The binder, a nanobody, covered a largely helical surface of the DNA/RNA-binding protein Alba from an unclassified member of Candidatus Bathyarchaeota. This surface mixed nonpolar side chains with polar ones and was bordered by loops. Every structure described here, and every gain or loss in binding, was a computational estimate rather than a measurement.

Target sequence: MTHPPPQTSRDFVVVGLKPVMNYVVACMTLFNAGIGQVMLRARGRHISKTVDTINMLRSVFLKDLVVDGIEIGTDKHMSPEGKELFVSTIEIRISNP

Starting nanobody sequence: QWQLVESGGGLVQAGGSLRLSCTASGFLVSRLTMGWYRQTAGNEREWVAFILLQGNLLYADSVKGRFTISRDNAKNTVYLQMNSLKPEDTAVYYCAAFILEIGGFSWGQGTPVTVSS

Here is the predicted structure of the unmutated complex.
Amino acid sequence: MTHPPPQTSRDFVVVGLKPVMNYVVACMTLFNAGIGQVMLRARGRHISKTVDTINMLRSVFLKDLVVDGIEIGTDKHMSPEGKELFVSTIEIRISNP
Amino acid sequence: QWQLVESGGGLVQAGGSLRLSCTASGFLVSRLTMGWYRQTAGNEREWVAFILLQGNLLYADSVKGRFTISRDNAKNTVYLQMNSLKPEDTAVYYCAAFILEIGGFSWGQGTPVTVSS
């Protein structure tokens, strides 16, 4: 009759294919639970959605939101054909004072 | 197994009120961010309101001042009080439970609301 309990809350959100509002709600849920700083992580085409998420958080919900830091990078993966592939990454730390 | 069951939808004249209910089973509404979405035919679902774990409330601009989300933990139920209804509020309303670990929602079956002019 019961579902498994939720996993322990994390302080990061991986931004992917879901709508922006999903990631906004994730961040709001973490802040509301008392997490002081949330890290958003994204790769490739999802990087712009990460910025959209933060912009919506700041403009609509958390007017005092602070961007604490931005780290850019590159991940390396191997294609099924054995070629090295590189994808851009971003990690953005935000806090709600 | 857990479920969300909406009720309270129907036909109402513009300016009227409805209260939607969402009763959960298999989990506690006090333990999850809960909310309401709505959907018109041919469109994606749009968010309406959320109630967070600590009781903070979020409202879409289109419903601020007219709609109120609330929670009754003893009944394991979330409500959406809809006042001053407009024809553009016509939609199927869905209760949603946010599942943080996957960044997604579990949905109810929906309850249709029609606001006539």
């Amino acid at each position: 009759m019961t579902h498994p309990p939720p996993q322990t809350s994390r302080d990061f959100v991986v931004v992917g294919l879901k709508p922006v509002m999903n990631y906004v709600v994730a961040c709001m849920t973490l802040f509301n639970a008392g997490i002081g700083q949330v890290m958003l992580r994204a790769r490739g085409r999802h990087i712009s959605k990460t910025v959209d998420t933060i912009n919506m958080l700041r403009s609509v919900f958390l007017k005092d939101l602070v961007v604490d830091g931005i780290e850019i990078g590159t991940d390396k993966h191997m294609s099924p054909e054995g070629k090295e592939l590189f994808v851009s990454t971003i990690e953005i730390r935000i806090s709600n004072p | 197994q857990w479920q969300l069951v909406e009720s309270g939808g129907g036909l109402v004249q513009a300016g009227g009120s409805l209260r939607l209910s969402c009763t959960a089973s298999g989990f506690l509404v006090s333990r999850l961010t809960m909310g309401w979405y709505r959907q018109t035919a041919g469109n994606e679902r749009e968010w309406v309101a959320f109630i967070l774990l600590q009781g903070n409330l979020l409202y879409a601009d289109s419903v601020k001042g007219r709609f109120t989300i609330s929670r009754d933990n003893a009944k394991n139920t979330v409500y959406l009080q809809m006042n001053s209804l407009k024809p553009e509020d016509t939609a199927v309303y869905y209760c949603a439970a946010f599942i943080l670990e996957i960044g997604g929602f579990s949905w109810g079956q929906g309850t249709p609301v029609t606001v006539s002019s």

Residues were numbered sequentially along each chain, not by an antibody scheme. At the start, the binder's framework residue Trp47 and its second binding loop, CDR2, lay against target Met21, Val25, Met28, Asn32 and Phe61. CDR1 reached target Thr29, while CDR3 met target Lys18, Asn22, Val25, Ala26 and Leu30. Each design was built from and compared with the template, meaning the best design up to that point.

Leu52Thr replaced a CDR2 leucine that rested against target Met28 and Asn32. It was predicted to destabilize the complex severely. No reliable binding arrangement emerged, so new contacts could not be assigned. Threonine, being shorter and more polar, probably could not cover the methionine as leucine had.

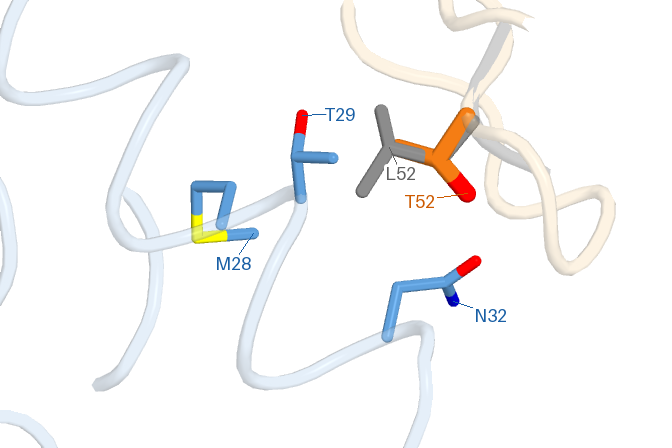
Leu52Thr is overlaid on the template's pose near target Met28, Thr29 and Asn32, with the old side chain gray, the new one orange and target residues blue. Throughout, dashed lines are the polar contacts of just the one model drawn; a bond that most other predictions lack is treated as absent in the text.

Gly26Pro altered a CDR1 glycine that had no consistent contact with the target. Predicted affinity was far lower, and the binder could not be placed with confidence. Direct contacts did not explain this, although proline restricts the backbone and may have distorted the loop.

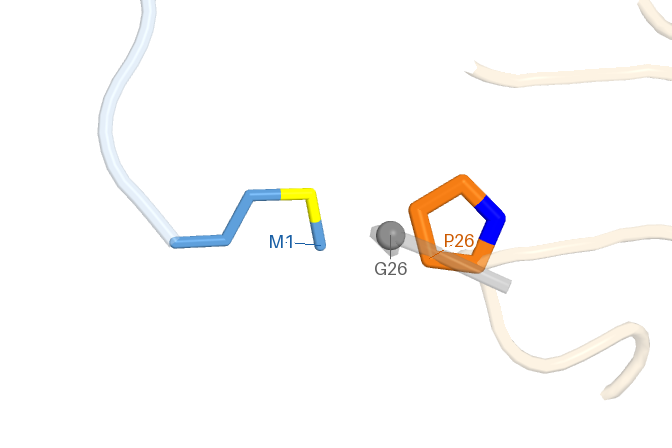
Gly26Pro is shown with target Met1.

Gln54Arg changed a CDR2 residue that lay against target Asn32 and hydrogen-bonded to it through its own backbone. The predicted effect was positive, and this design became the template. Arginine kept those contacts and added hydrogen bonds to the backbone of target Asn32 and Ala33. Its long side chain, tipped with hydrogen-bond donors, probably suited the carbonyl groups exposed at the end of the helix.

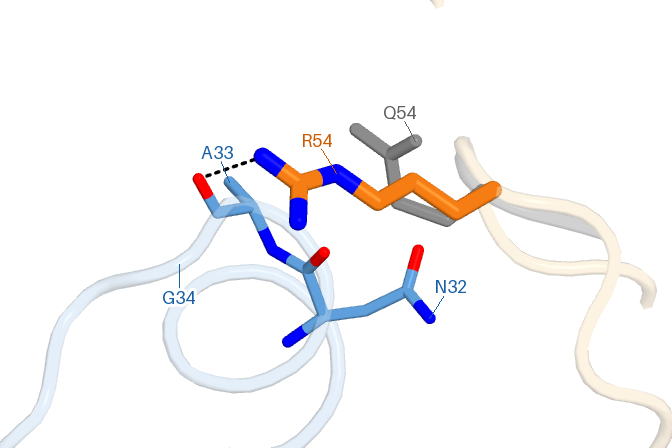
Gln54Arg is shown beside target Asn32, Ala33 and Gly34.

Leu53His/Arg54Val exchanged adjacent CDR2 residues whose backbones both bonded to target Asn32, with the arginine also reaching the target's backbone. This design was predicted to bind much worse and gave no dependable model of the complex. Valine cannot form arginine's side-chain hydrogen bonds, but its effect could not be separated from that of the histidine.

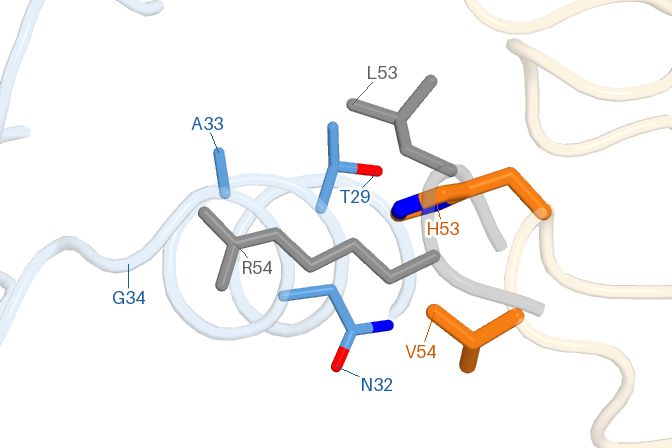
Leu53His/Arg54Val is shown with target Thr29, Asn32, Ala33 and Gly34.

Arg54Asn put a short amide in place of the arginine that engaged target Asn32 and Ala33. The substitution was predicted to be highly damaging. Asparagine still touched and hydrogen-bonded to target Asn32, but the bonds to the target's backbone were gone. In CDR3, binder Leu100 also lost contact with target Ala26, and binder Ile102 lost its backbone bond to target Lys18. The shorter side chain may have shifted the way the whole binder sat.

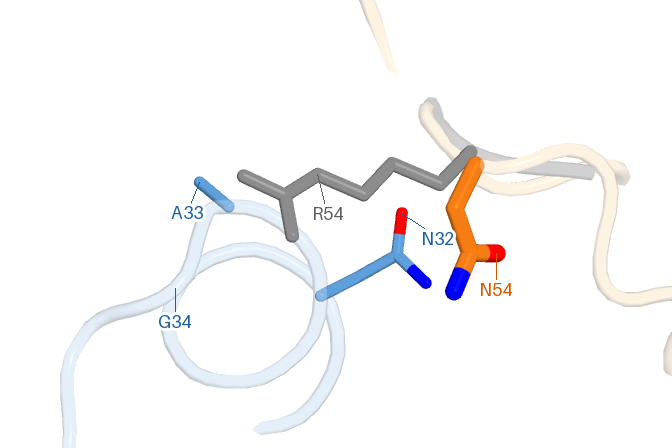
Arg54Asn appears next to target Asn32, Ala33 and Gly34.

Arg54Met replaced the same arginine, with its bonds to the end of the target helix, by a long nonpolar residue. Predicted affinity was lower. Methionine retained the packing and the bond from its own backbone to target Asn32, but made none to the target's backbone. Since methionine and glutamine cost less than asparagine, length seemed to matter here as well as hydrogen bonding.

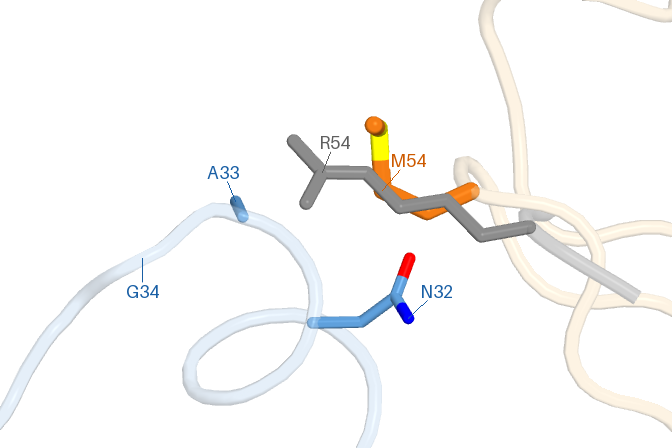
Arg54Met is drawn with target Asn32, Ala33 and Gly34.

Asn56Lys lengthened a CDR2 residue that only grazed target Asn32. The predicted effect was negative. Lysine gained a contact with target Met28, but placing a charge beside that nonpolar side chain may have cost more than the packing returned.

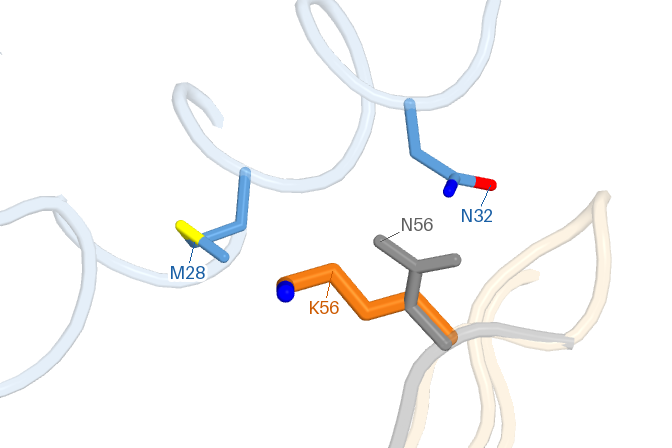
Asn56Lys is shown near target Met28 and Asn32.

Gly103Glu added an acidic side chain at a CDR3 position that had met the target only through a backbone hydrogen bond to Asn22. It was predicted to stabilize the complex and joined Arg54 in the template. The glutamate preserved that bond, formed a salt bridge with target Arg10 and lay against target Tyr23. Elsewhere, binder Asn56 gained a hydrogen bond to target Asn32, and the backbone of binder Leu100 bonded to target Arg10. Charge pairing probably drove the gain, perhaps also by holding the arginine near the loop.

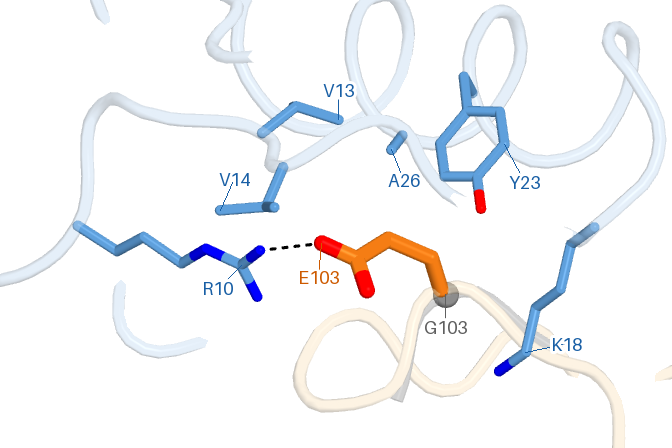
Gly103Glu is shown among target Arg10, Val13, Val14, Lys18, Tyr23 and Ala26.

Leu52His introduced a polar ring where the CDR2 leucine touched target Met28 and Asn32. The design was predicted to bind far worse. Histidine reached the same residues, and binder Arg54 now leaned on target Ala33, but binder Leu53 lost its backbone bond to target Asn32. The rigid ring probably matched the methionine poorly and displaced the neighboring backbone.

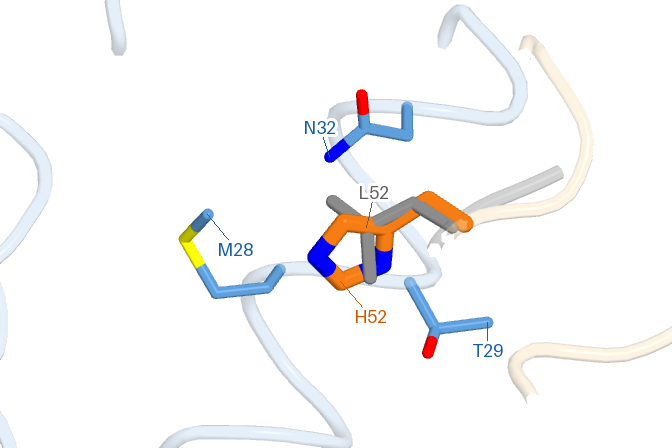
Leu52His appears with target Met28, Thr29 and Asn32.

Leu52Val shortened that leucine, which faced target Met28 and Asn32, while keeping it nonpolar. Predicted affinity fell, though less steeply than with threonine or histidine. Valine maintained both contacts, and binder Leu100 gained contact with target Thr8. Together, these variants suggested that position 52 needed nonpolar character most, with leucine's reach giving the closer fit.

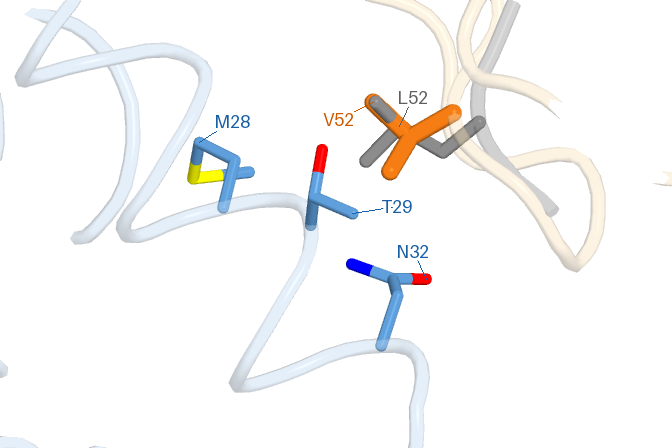
Leu52Val is drawn beside target Met28, Thr29 and Asn32.

Thr33Tyr placed a large aromatic residue at the CDR1 position that hydrogen-bonded to target Thr29. The predicted effect was strongly negative. The binder adopted a different pose, in which the tyrosine lay against target Met21 and Val25 instead. The original arrangement probably had no room for the ring.

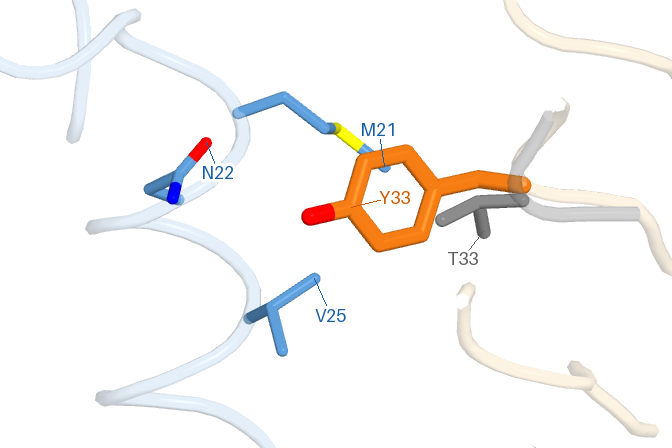
Thr33Tyr is shown with target Met21, Asn22 and Val25, with the template binder overlaid on the variant's pose.

Phe98Asp/Leu100Met changed two nonpolar CDR3 residues. The phenylalanine had covered target Val25 and Ala26, while the leucine touched target Ala26 and Leu30 and bonded through its backbone to target Arg10. The pair was predicted to be very damaging, and the binder's position became uncertain. Burying a carboxylate against nonpolar residues was a plausible cause, although the methionine may have contributed.

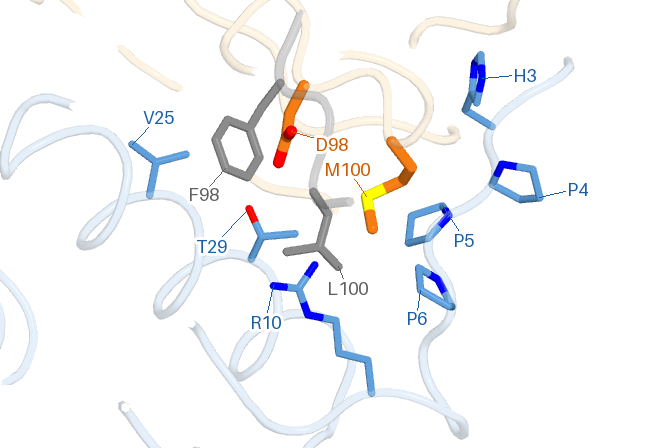
Phe98Asp/Leu100Met is overlaid on the template's pose with target His3, Pro4, Pro5, Pro6, Arg10, Val25 and Thr29.

Leu58Arg/Phe98Asn replaced the CDR2 leucine lying on target Met28 and Phe61, together with the phenylalanine over target Val25 and Ala26. Predicted affinity was much lower, with no trustworthy pose. Both substitutions brought polar groups to nonpolar patches, so either or both could have been responsible.

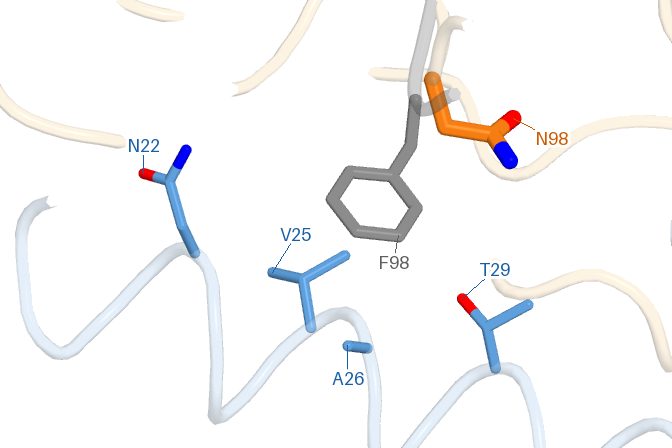
Phe98Asn is overlaid on the template's pose near target Asn22, Val25, Ala26 and Thr29.

Thr33Ser/Ile102Thr trimmed the CDR1 threonine bonded to target Thr29 and the CDR3 isoleucine whose backbone bonded to target Lys18. This design was predicted to bind worse. Both hydrogen bonds survived, and binder Leu100 picked up a contact with target Thr8, so the contacts offered no clear explanation.

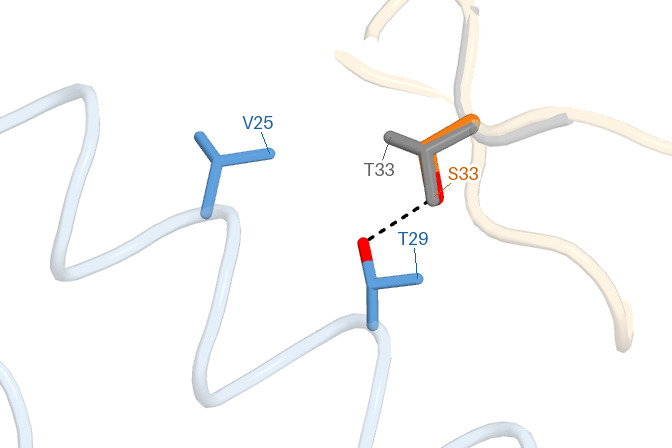
Thr33Ser is shown with target Val25 and Thr29.

Arg54Gln/Phe98Ser restored the starting glutamine where arginine engaged target Asn32, and removed the ring that covered target Val25 and Ala26. The combination was predicted to destabilize the complex greatly, and no convincing arrangement was found. Glutamine had already proved less favorable than arginine but had supported a defined interface, which suggested that losing the phenylalanine added to the damage.

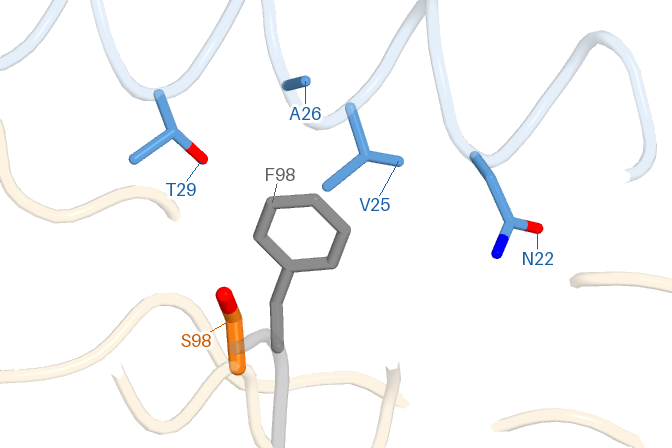
Phe98Ser is overlaid on the template's pose beside target Asn22, Val25, Ala26 and Thr29.

Leu53Pro/Gly104Asp changed the CDR2 leucine whose backbone bonded to target Asn32 and a CDR3 glycine in marginal contact with target Lys18 and Asn22. The pair was predicted to be advantageous and was carried forward. Proline gave up the backbone bond and only brushed target Asn32, whereas aspartate settled against target Lys18 and hydrogen-bonded to target Asn22. Binder Phe27 also gained contact with target His3, and binder Glu103 with target Val14. An acid near the lysine may have helped, as may a stiffer CDR2, but neither substitution was tested alone.

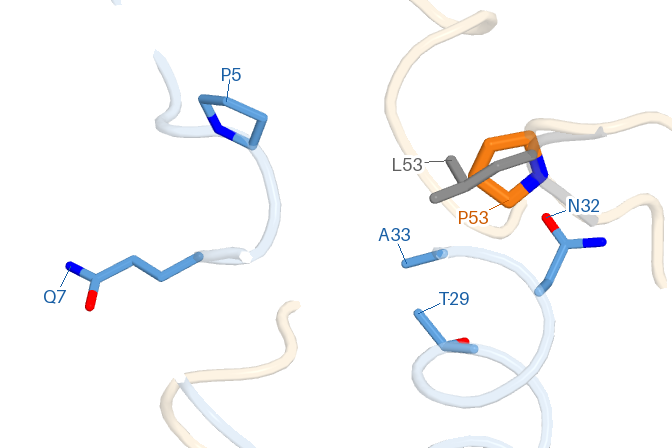
Leu53Pro is drawn with target Pro5, Gln7, Thr29, Asn32 and Ala33.

The best design overall carried Leu53Pro/Gln54Arg/Gly103Glu/Gly104Asp. It was predicted to bind far better than the starting nanobody, and its interface was modelled with confidence.

Final sequence: QWQLVESGGGLVQAGGSLRLSCTASGFLVSRLTMGWYRQTAGNEREWVAFILPRGNLLYADSVKGRFTISRDNAKNTVYLQMNSLKPEDTAVYYCAAFILEIEDFSWGQGTPVTVSS

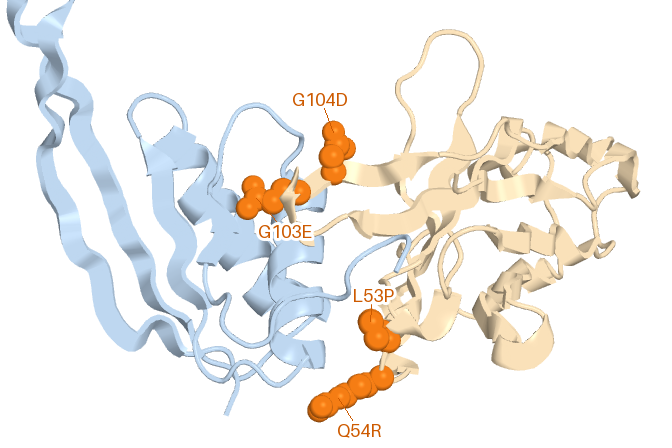
The whole final complex is shown with the target pale blue, the binder pale orange and the side chains that differ from the start as orange spheres.

Overall, the predictions favored a binder that covered the target's helical face with nonpolar side chains. Binder Trp47, Phe50, Leu52 and Leu58 lay over target Met21, Val25, Met28 and Phe61, while binder Phe98, Leu100 and Phe105 covered target Val25, Ala26 and Leu30. Among these, only position 52 was varied alone, and leucine was preferred there. Every design lacking Phe98 fared much worse, although each carried another substitution. At binder position 33, the predictions favored a small hydrogen-bonding residue such as threonine facing target Thr29.

Around this core, they favored polar side chains with matching partners: a long donor, arginine, at binder position 54 for the backbone of target Asn32, and glutamate at 103 for target Arg10. Aspartate at binder position 104, beside target Lys18 and Asn22, was favored in combination with proline at 53. The binder changes they disfavored were polar or charged groups over the nonpolar face, lysine at 56, shorter residues at 52 or 54, a bulky ring at 33 and proline at 26.